# Substitutions in a minibinder against bacterial ferredoxin

The target is a bacterial ferredoxin.

Target sequence: MRVEADQPKCVASGQCVLAAPDVFDQDDDGIVVVLDDHPEESMHDDVREAAAICPAAAIRLADK

Starting binder sequence: GPPSPAERRLIARAFRRTNEEALSLVLSSKEPWSYERIRSEYASRFERHLREAGLGRRVSEYEAEFDSFARLAARRNAAALAANQ

Modelled complex:
Amino acid sequence: MRVEADQPKCVASGQCVLAAPDVFDQDDDGIVVVLDDHPEESMHDDVREAAAICPAAAIRLADK
Amino acid sequence: GPPSPAERRLIARAFRRTNEEALSLVLSSKEPWSYERIRSEYASRFERHLREAGLGRRVSEYEAEFDSFARLAARRNAAALAANQ
């Protein structure tokens, strides 16, 4: 699984960090930062939840 | 239109404060919170923080974020309570 963030779409709500804090963080402006763009399988459910709940659709997941 | 860079920082700060306050309330609770209670608490706090930043006119732009938080927090609250039994 590869994780990408579309930072221009980010509204800085921070909910992806709440869902998957090991994979996502926020910079000083609240914009999403991807900490681990190839998370291990144990994190995949949290990452899928973060992408699904993001109201701005700022997180993209690719199957690799 | 979209918020300016300065407005984005203020909105992000309002979200960060609201996230911390609302999640702390839900996860410290010894009783289940309903989706509606969580959503209302989050929305009320976010509105207050955003109005303090002078951006109260934008509150209605974030209804989806209130629902998004409530779904996440309700699921986590229920899971935590179940694990303690």

All structures and binding outcomes described here are computed predictions, not measurements.

## Binder helices 1 and 3

In design 1, p.Ile11Leu/p.Phe15Met/p.Ser68His reads as a predicted loss for binding. Positions 11 and 15 lie in binder helix 1, and position 68 in helix 3. Neither this variant nor the starting binder is placed reliably on the target, so contacts cannot explain the result. The starting binder remains the running best.

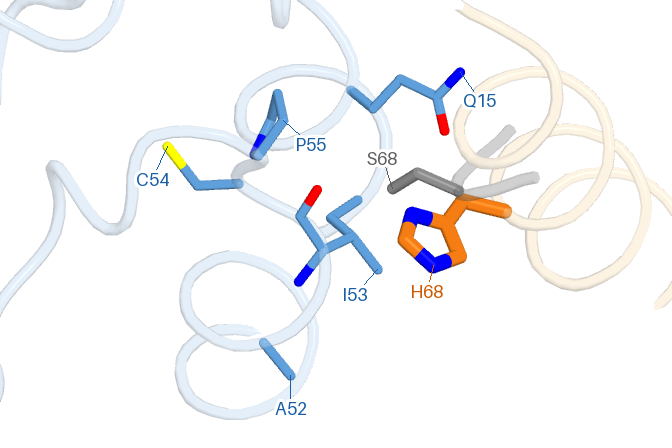
p.Ser68His (old side chain gray, new orange) with target Gln15, Ile53 and Pro55 (blue). In every panel, a dashed line is a polar contact in that particular model; the text follows the consensus of the predictions, so the two can differ.

Design 2, p.Phe15Thr/p.Arg16Leu/p.Arg76Trp, weakens the modelled interaction with the target. It removes an aromatic ring from helix 1 and positive charge from helices 1 and 3. The binding geometry is still uncertain, leaving the cause unresolved.

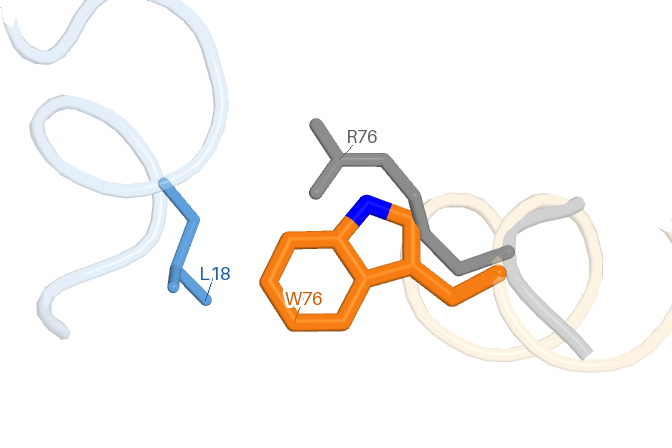
p.Arg76Trp with target Leu18, the old binder superimposed on the new pose.

Design 3, the p.Ala12Thr/p.Leu23Phe variant, is expected to bind more strongly than the running best. A well-defined complex now emerges. In binder helix 1, Thr12 hydrogen-bonds to the backbone of target Asp29 and rests against target Gly30, while Phe23 meets target Leu18. The broad ring plausibly suits that nonpolar side chain, although either substitution could be responsible. Both are carried forward.

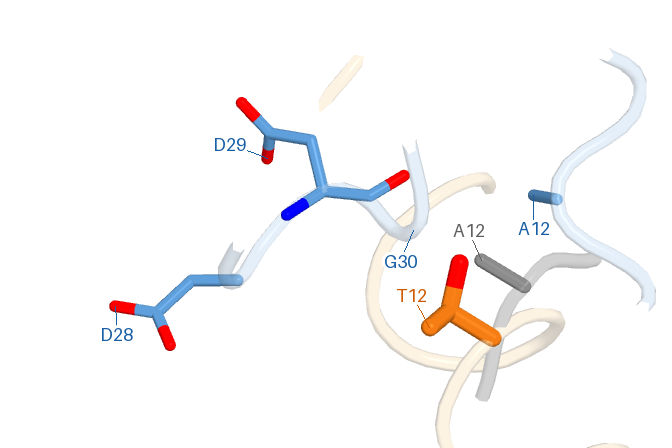
p.Ala12Thr with target Ala12, Asp28, Asp29 and Gly30.

## The target-facing side of helix 3

Judged against the new running best, the computed effect of p.Ser68Val/p.Arg76Asp (design 4) is a large reduction in binding. Binder Ser68 ordinarily lies against target Gln15 and Pro55 and hydrogen-bonds to the Ile53 backbone. Binder Arg76 contacts target Ala19, hydrogen-bonds to its backbone, and forms salt bridges with target Asp46 and Glu49. Valine lacks the hydroxyl and aspartate would face like charges, which may explain why the variant has no reliable placement.

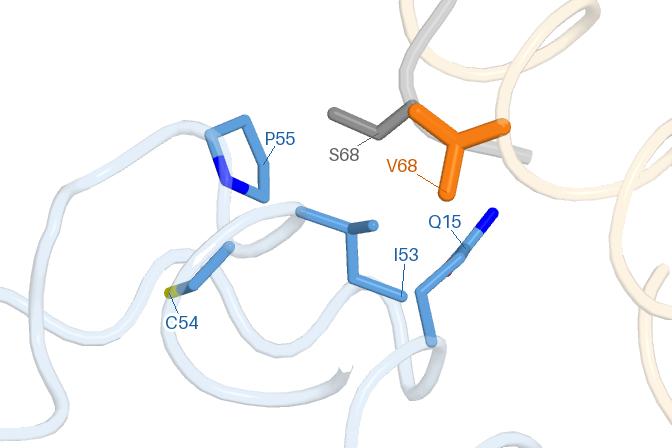
p.Ser68Val with target Gln15, Ile53, Cys54 and Pro55.

Design 5, p.Arg8Met/p.Glu65Thr/p.Arg76Gln, shows a large loss in predicted affinity, with no well-defined complex. In the running best, binder Arg8 only grazes target Asp29, whereas binder Glu65 contacts target Ser13 and Pro55 and hydrogen-bonds through its backbone to target Gln15. Threonine has less reach, and neutral glutamine cannot replace the salt bridges of binder Arg76. Both may contribute.

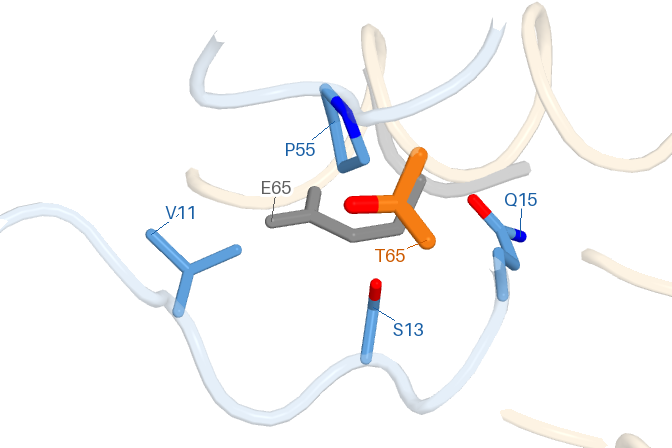
p.Glu65Thr with target Val11, Ser13, Gln15 and Pro55.

In design 6, p.Arg71Phe/p.Leu72Gln amounts to a large predicted loss for binding. Binder Arg71 has only marginal contact with target Ile53, but binder Leu72 nestles among target Leu18, Ala19, Glu49 and Ile53. A polar amide probably fits this largely nonpolar patch poorly, although the variant's geometry is too uncertain to confirm it.

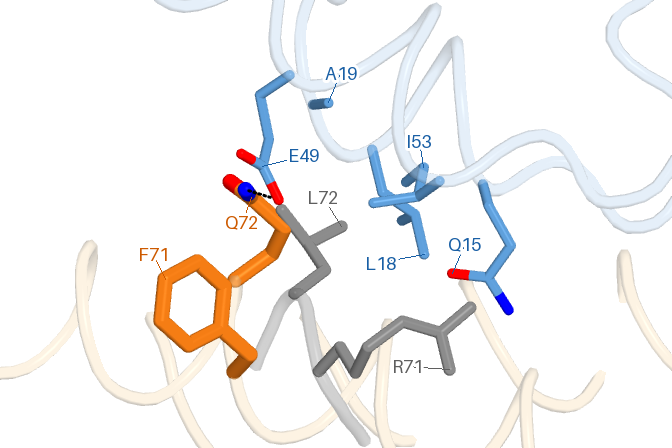
p.Arg71Phe/p.Leu72Gln with target Leu18, Ala19, Glu49 and Ile53.

## Helix 1 and its neighbors in helix 3

Design 7, p.Arg8Leu/p.Phe23Leu/p.Glu65Asp, greatly weakens the modelled interaction, and the binder's position again becomes uncertain. Besides replacing peripheral Arg8, it removes the ring beside target Leu18 and shortens the side chain beside target Ser13 and Pro55. Aspartate preserves the charge, so any cost at position 65 would likely reflect reach or poorer helix formation.

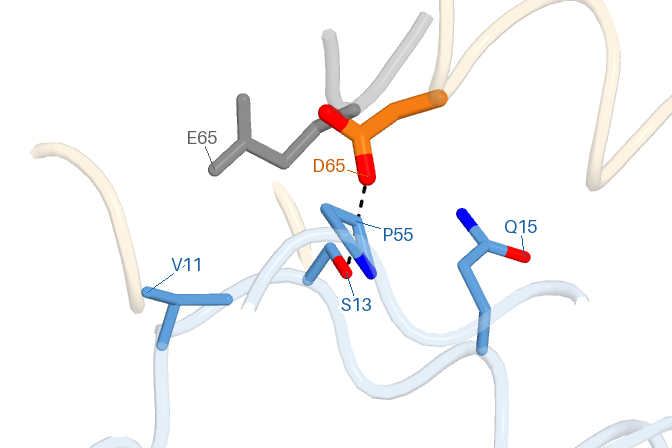
p.Glu65Asp with target Val11, Ser13, Gln15 and Pro55.

Design 8, the p.Thr12Ala/p.Glu63Pro/p.Arg71Glu variant, is expected to bind much more strongly than the running best. Binder Glu71 packs against target Ile53, which arginine only brushes. The restored binder Ala12 gives up the threonine hydrogen bond and merely skims target Ala12, Asp29 and Gly30, while binder Arg9 gains contact with Asp29. Position 63 has no persistent contact before or after, so proline may act through backbone shape, if at all. The contributions cannot be separated, and all three substitutions are carried forward.

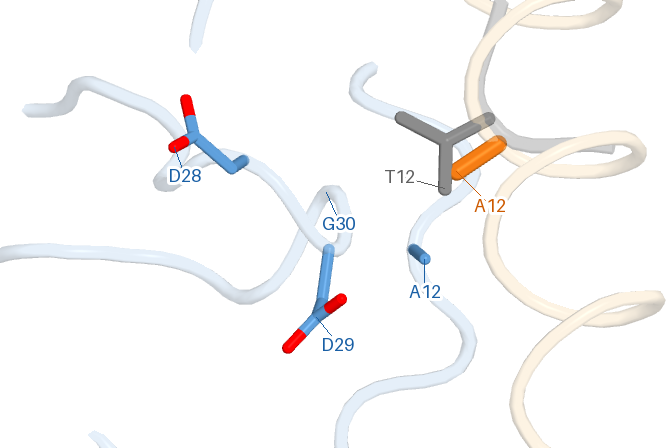
p.Thr12Ala with target Ala12, Asp28, Asp29 and Gly30.

Against this running best, the computed effect of p.Phe23Leu/p.Glu71Arg (design 9) is a large reduction in binding. Binder Leu23 still meets target Leu18, while Arg71 reverts to a glancing contact with target Ile53. Looser packing at position 71, the smaller side chain at 23, or both could account for the decline.

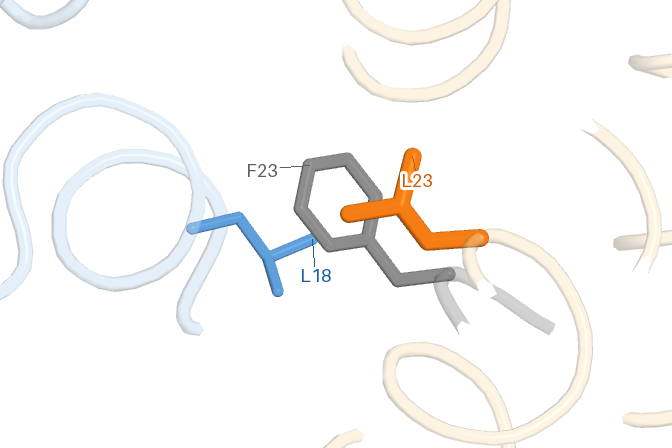
p.Phe23Leu with target Leu18.

Design 10, p.Ala12Ser/p.Leu72Phe, shows a large drop in predicted affinity and cannot be placed with confidence. Serine adds a hydroxyl where the binder lightly touches the target's loops. Phenylalanine keeps position 72 hydrophobic but may crowd the space among target Leu18, Ala19, Glu49 and Ile53. Together with design 6, this suggests that both shape and polarity matter there.

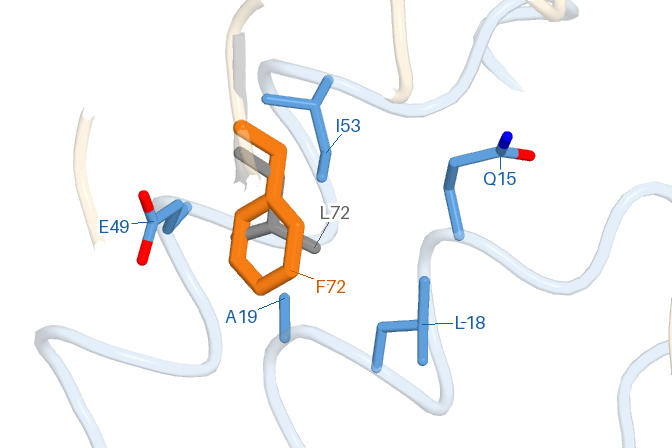
p.Leu72Phe with target Leu18, Ala19, Glu49 and Ile53.

## Around target Gln15 and Leu18

In design 11, p.Phe23Leu/p.Asn77Gln reads as a large predicted loss for binding. Binder Leu23 scarcely reaches target Leu18, and neither amide at position 77 engages the target consistently. Binder Ser68 also loses contact with target Pro55, and binder Phe69 with target Gln15, suggesting a shift in how helix 3 sits.

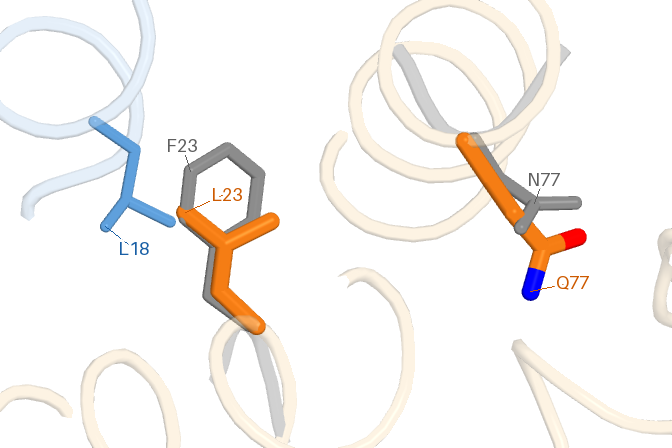
p.Phe23Leu/p.Asn77Gln with target Leu18.

Design 12, p.Phe23Leu/p.Leu27Met, sharply weakens the modelled interaction. In helix 1, Leu23 retains contact with target Leu18, and position 27 remains without a steady partner. Binder Glu65 separates from target Val11, however, and binder Phe69 from target Gln15. Changes in helix 1 thus appear able to disturb helix 3.

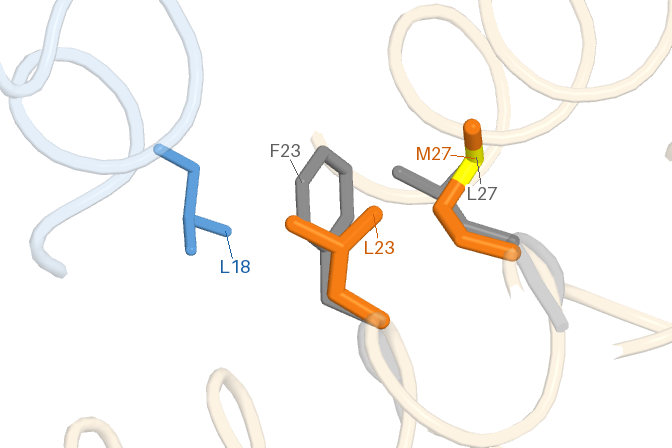
p.Phe23Leu/p.Leu27Met with target Leu18.

Design 13, the p.Phe23Leu/p.Ala53Leu/p.Glu61Ser variant, is expected to bind far more weakly than the running best. Binder Leu23 still touches target Leu18, and binder positions 53 (helix 2) and 61 (a loop) have no lasting contacts in either form, so the contacts explain little. The recurrence of p.Phe23Leu in large predicted losses points to the ring, although this substitution is never made alone.

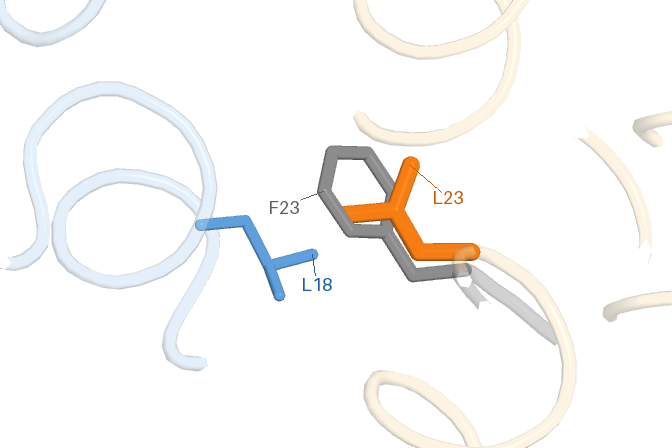
p.Phe23Leu with target Leu18.

The computed effect of p.Phe69Leu/p.Arg75Lys (design 14), relative to the running best, is a large reduction in binding. Binder Phe69 spans target Gln15 and Leu18, whereas leucine reaches only Gln15. Binder Arg75 forms a salt bridge with target Glu49, which lysine only grazes despite its equal charge. A new hydrogen bond from binder Ser68 to target Gln15 apparently does not compensate.

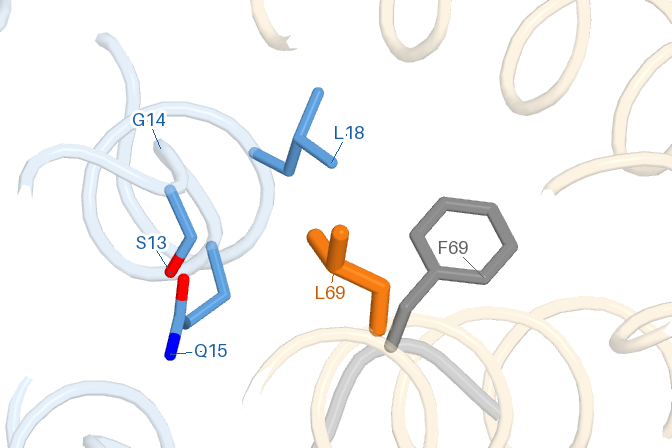
p.Phe69Leu with target Ser13, Gly14, Gln15 and Leu18.

Design 15, p.Phe69Ala/p.Arg75Glu, shows a large loss in predicted affinity and yields no dependable geometry. Alanine presumably leaves a gap over target Gln15 and Leu18, while glutamate would turn attraction to target Glu49 into repulsion. Design 8 remains the running best.

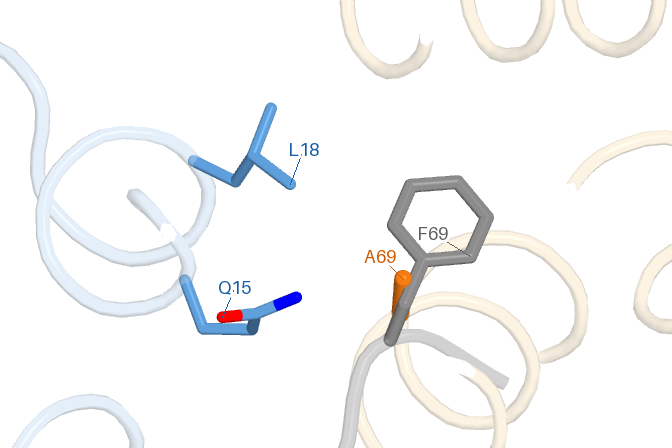
p.Phe69Ala with target Gln15 and Leu18.

## The binder's amino terminus and helix 1

In design 16, p.Gly1Ser/p.Ala22Leu amounts to a predicted gain for binding. Neither the terminal residue nor helix 1 position 22 contacts the target consistently, before or after, so the contacts offer no explanation. An indirect effect on the binder's fold is possible. Both substitutions are carried forward.

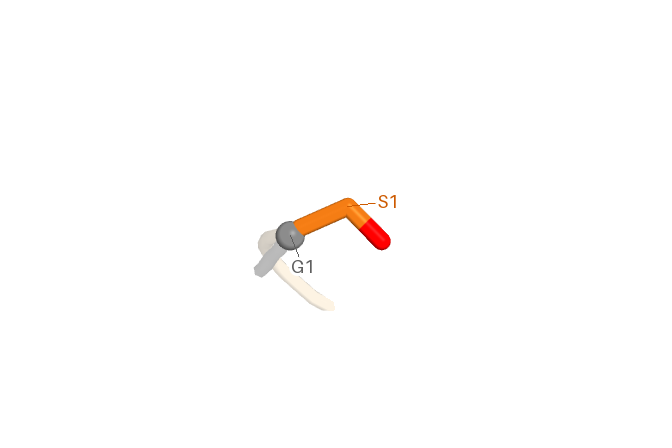
p.Gly1Ser, with no target residue near enough to be drawn.

Design 17, p.Phe15Met/p.Ser44Ala, greatly weakens the modelled interaction. Binder Met15 lies against target Ser13, as phenylalanine does, and position 44 in helix 2 has no steady contact either way. Target Ile53 exchanges its contact with binder Glu71 for one with binder Leu72, and the backbone of binder Glu65 gains a hydrogen bond to target Gln15. These rearrangements do not clearly explain so large a loss.

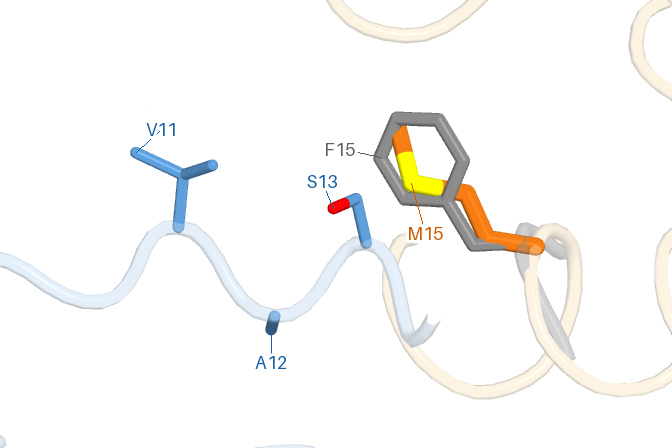
p.Phe15Met with target Val11, Ala12 and Ser13.

## The interface as a whole

The best overall is design 16, which differs from the start by p.Gly1Ser/p.Ala22Leu/p.Leu23Phe/p.Glu63Pro/p.Arg71Glu. Its interface is modelled with confidence, and its predicted binding is far better than that of the starting binder.

Final binder sequence: SPPSPAERRLIARAFRRTNEELFSLVLSSKEPWSYERIRSEYASRFERHLREAGLGRRVSEYPAEFDSFAELAARRNAAALAANQ

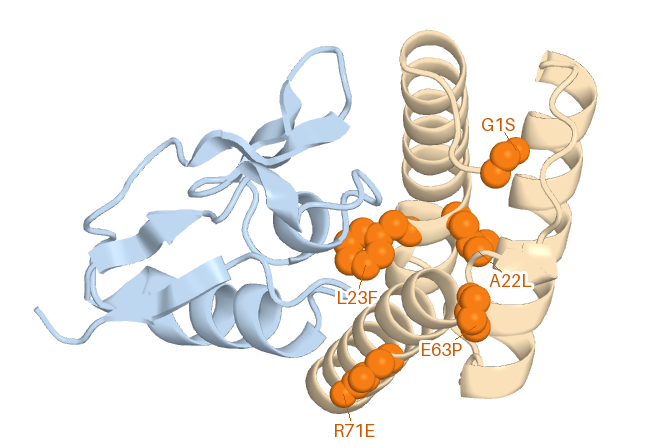
The final complex, with the target pale blue, the binder pale orange and side chains that differ from the start as orange spheres.

The predictions favor a hydrophobic center around target Leu18, with aromatic rings at binder positions 23 and 69 and leucine at 72. Beside it, they favor arginine at binder positions 75 and 76, where both pair with target Glu49 and the latter also with Asp46. Binder Arg9 adds a salt bridge to target Asp29.

The target's exposed backbone appears to suit compact hydrogen-bonding side chains, with binder Ser68 engaging target Ile53 and binder Asn19 engaging target Ser13. Larger side chains supply the surrounding packing: binder Phe15 against target Ser13, binder Glu65 against target Val11 and Ser13, and binder Glu71 against target Ile53.

In the binder, the predictions disfavor removing the rings at 15, 23 or 69, placing a polar or bulkier residue at 72, replacing Ser68, shortening Glu65, and exchanging Arg75 or Arg76, even for lysine at 75. Because every design combines substitutions, each of these preferences remains an inference.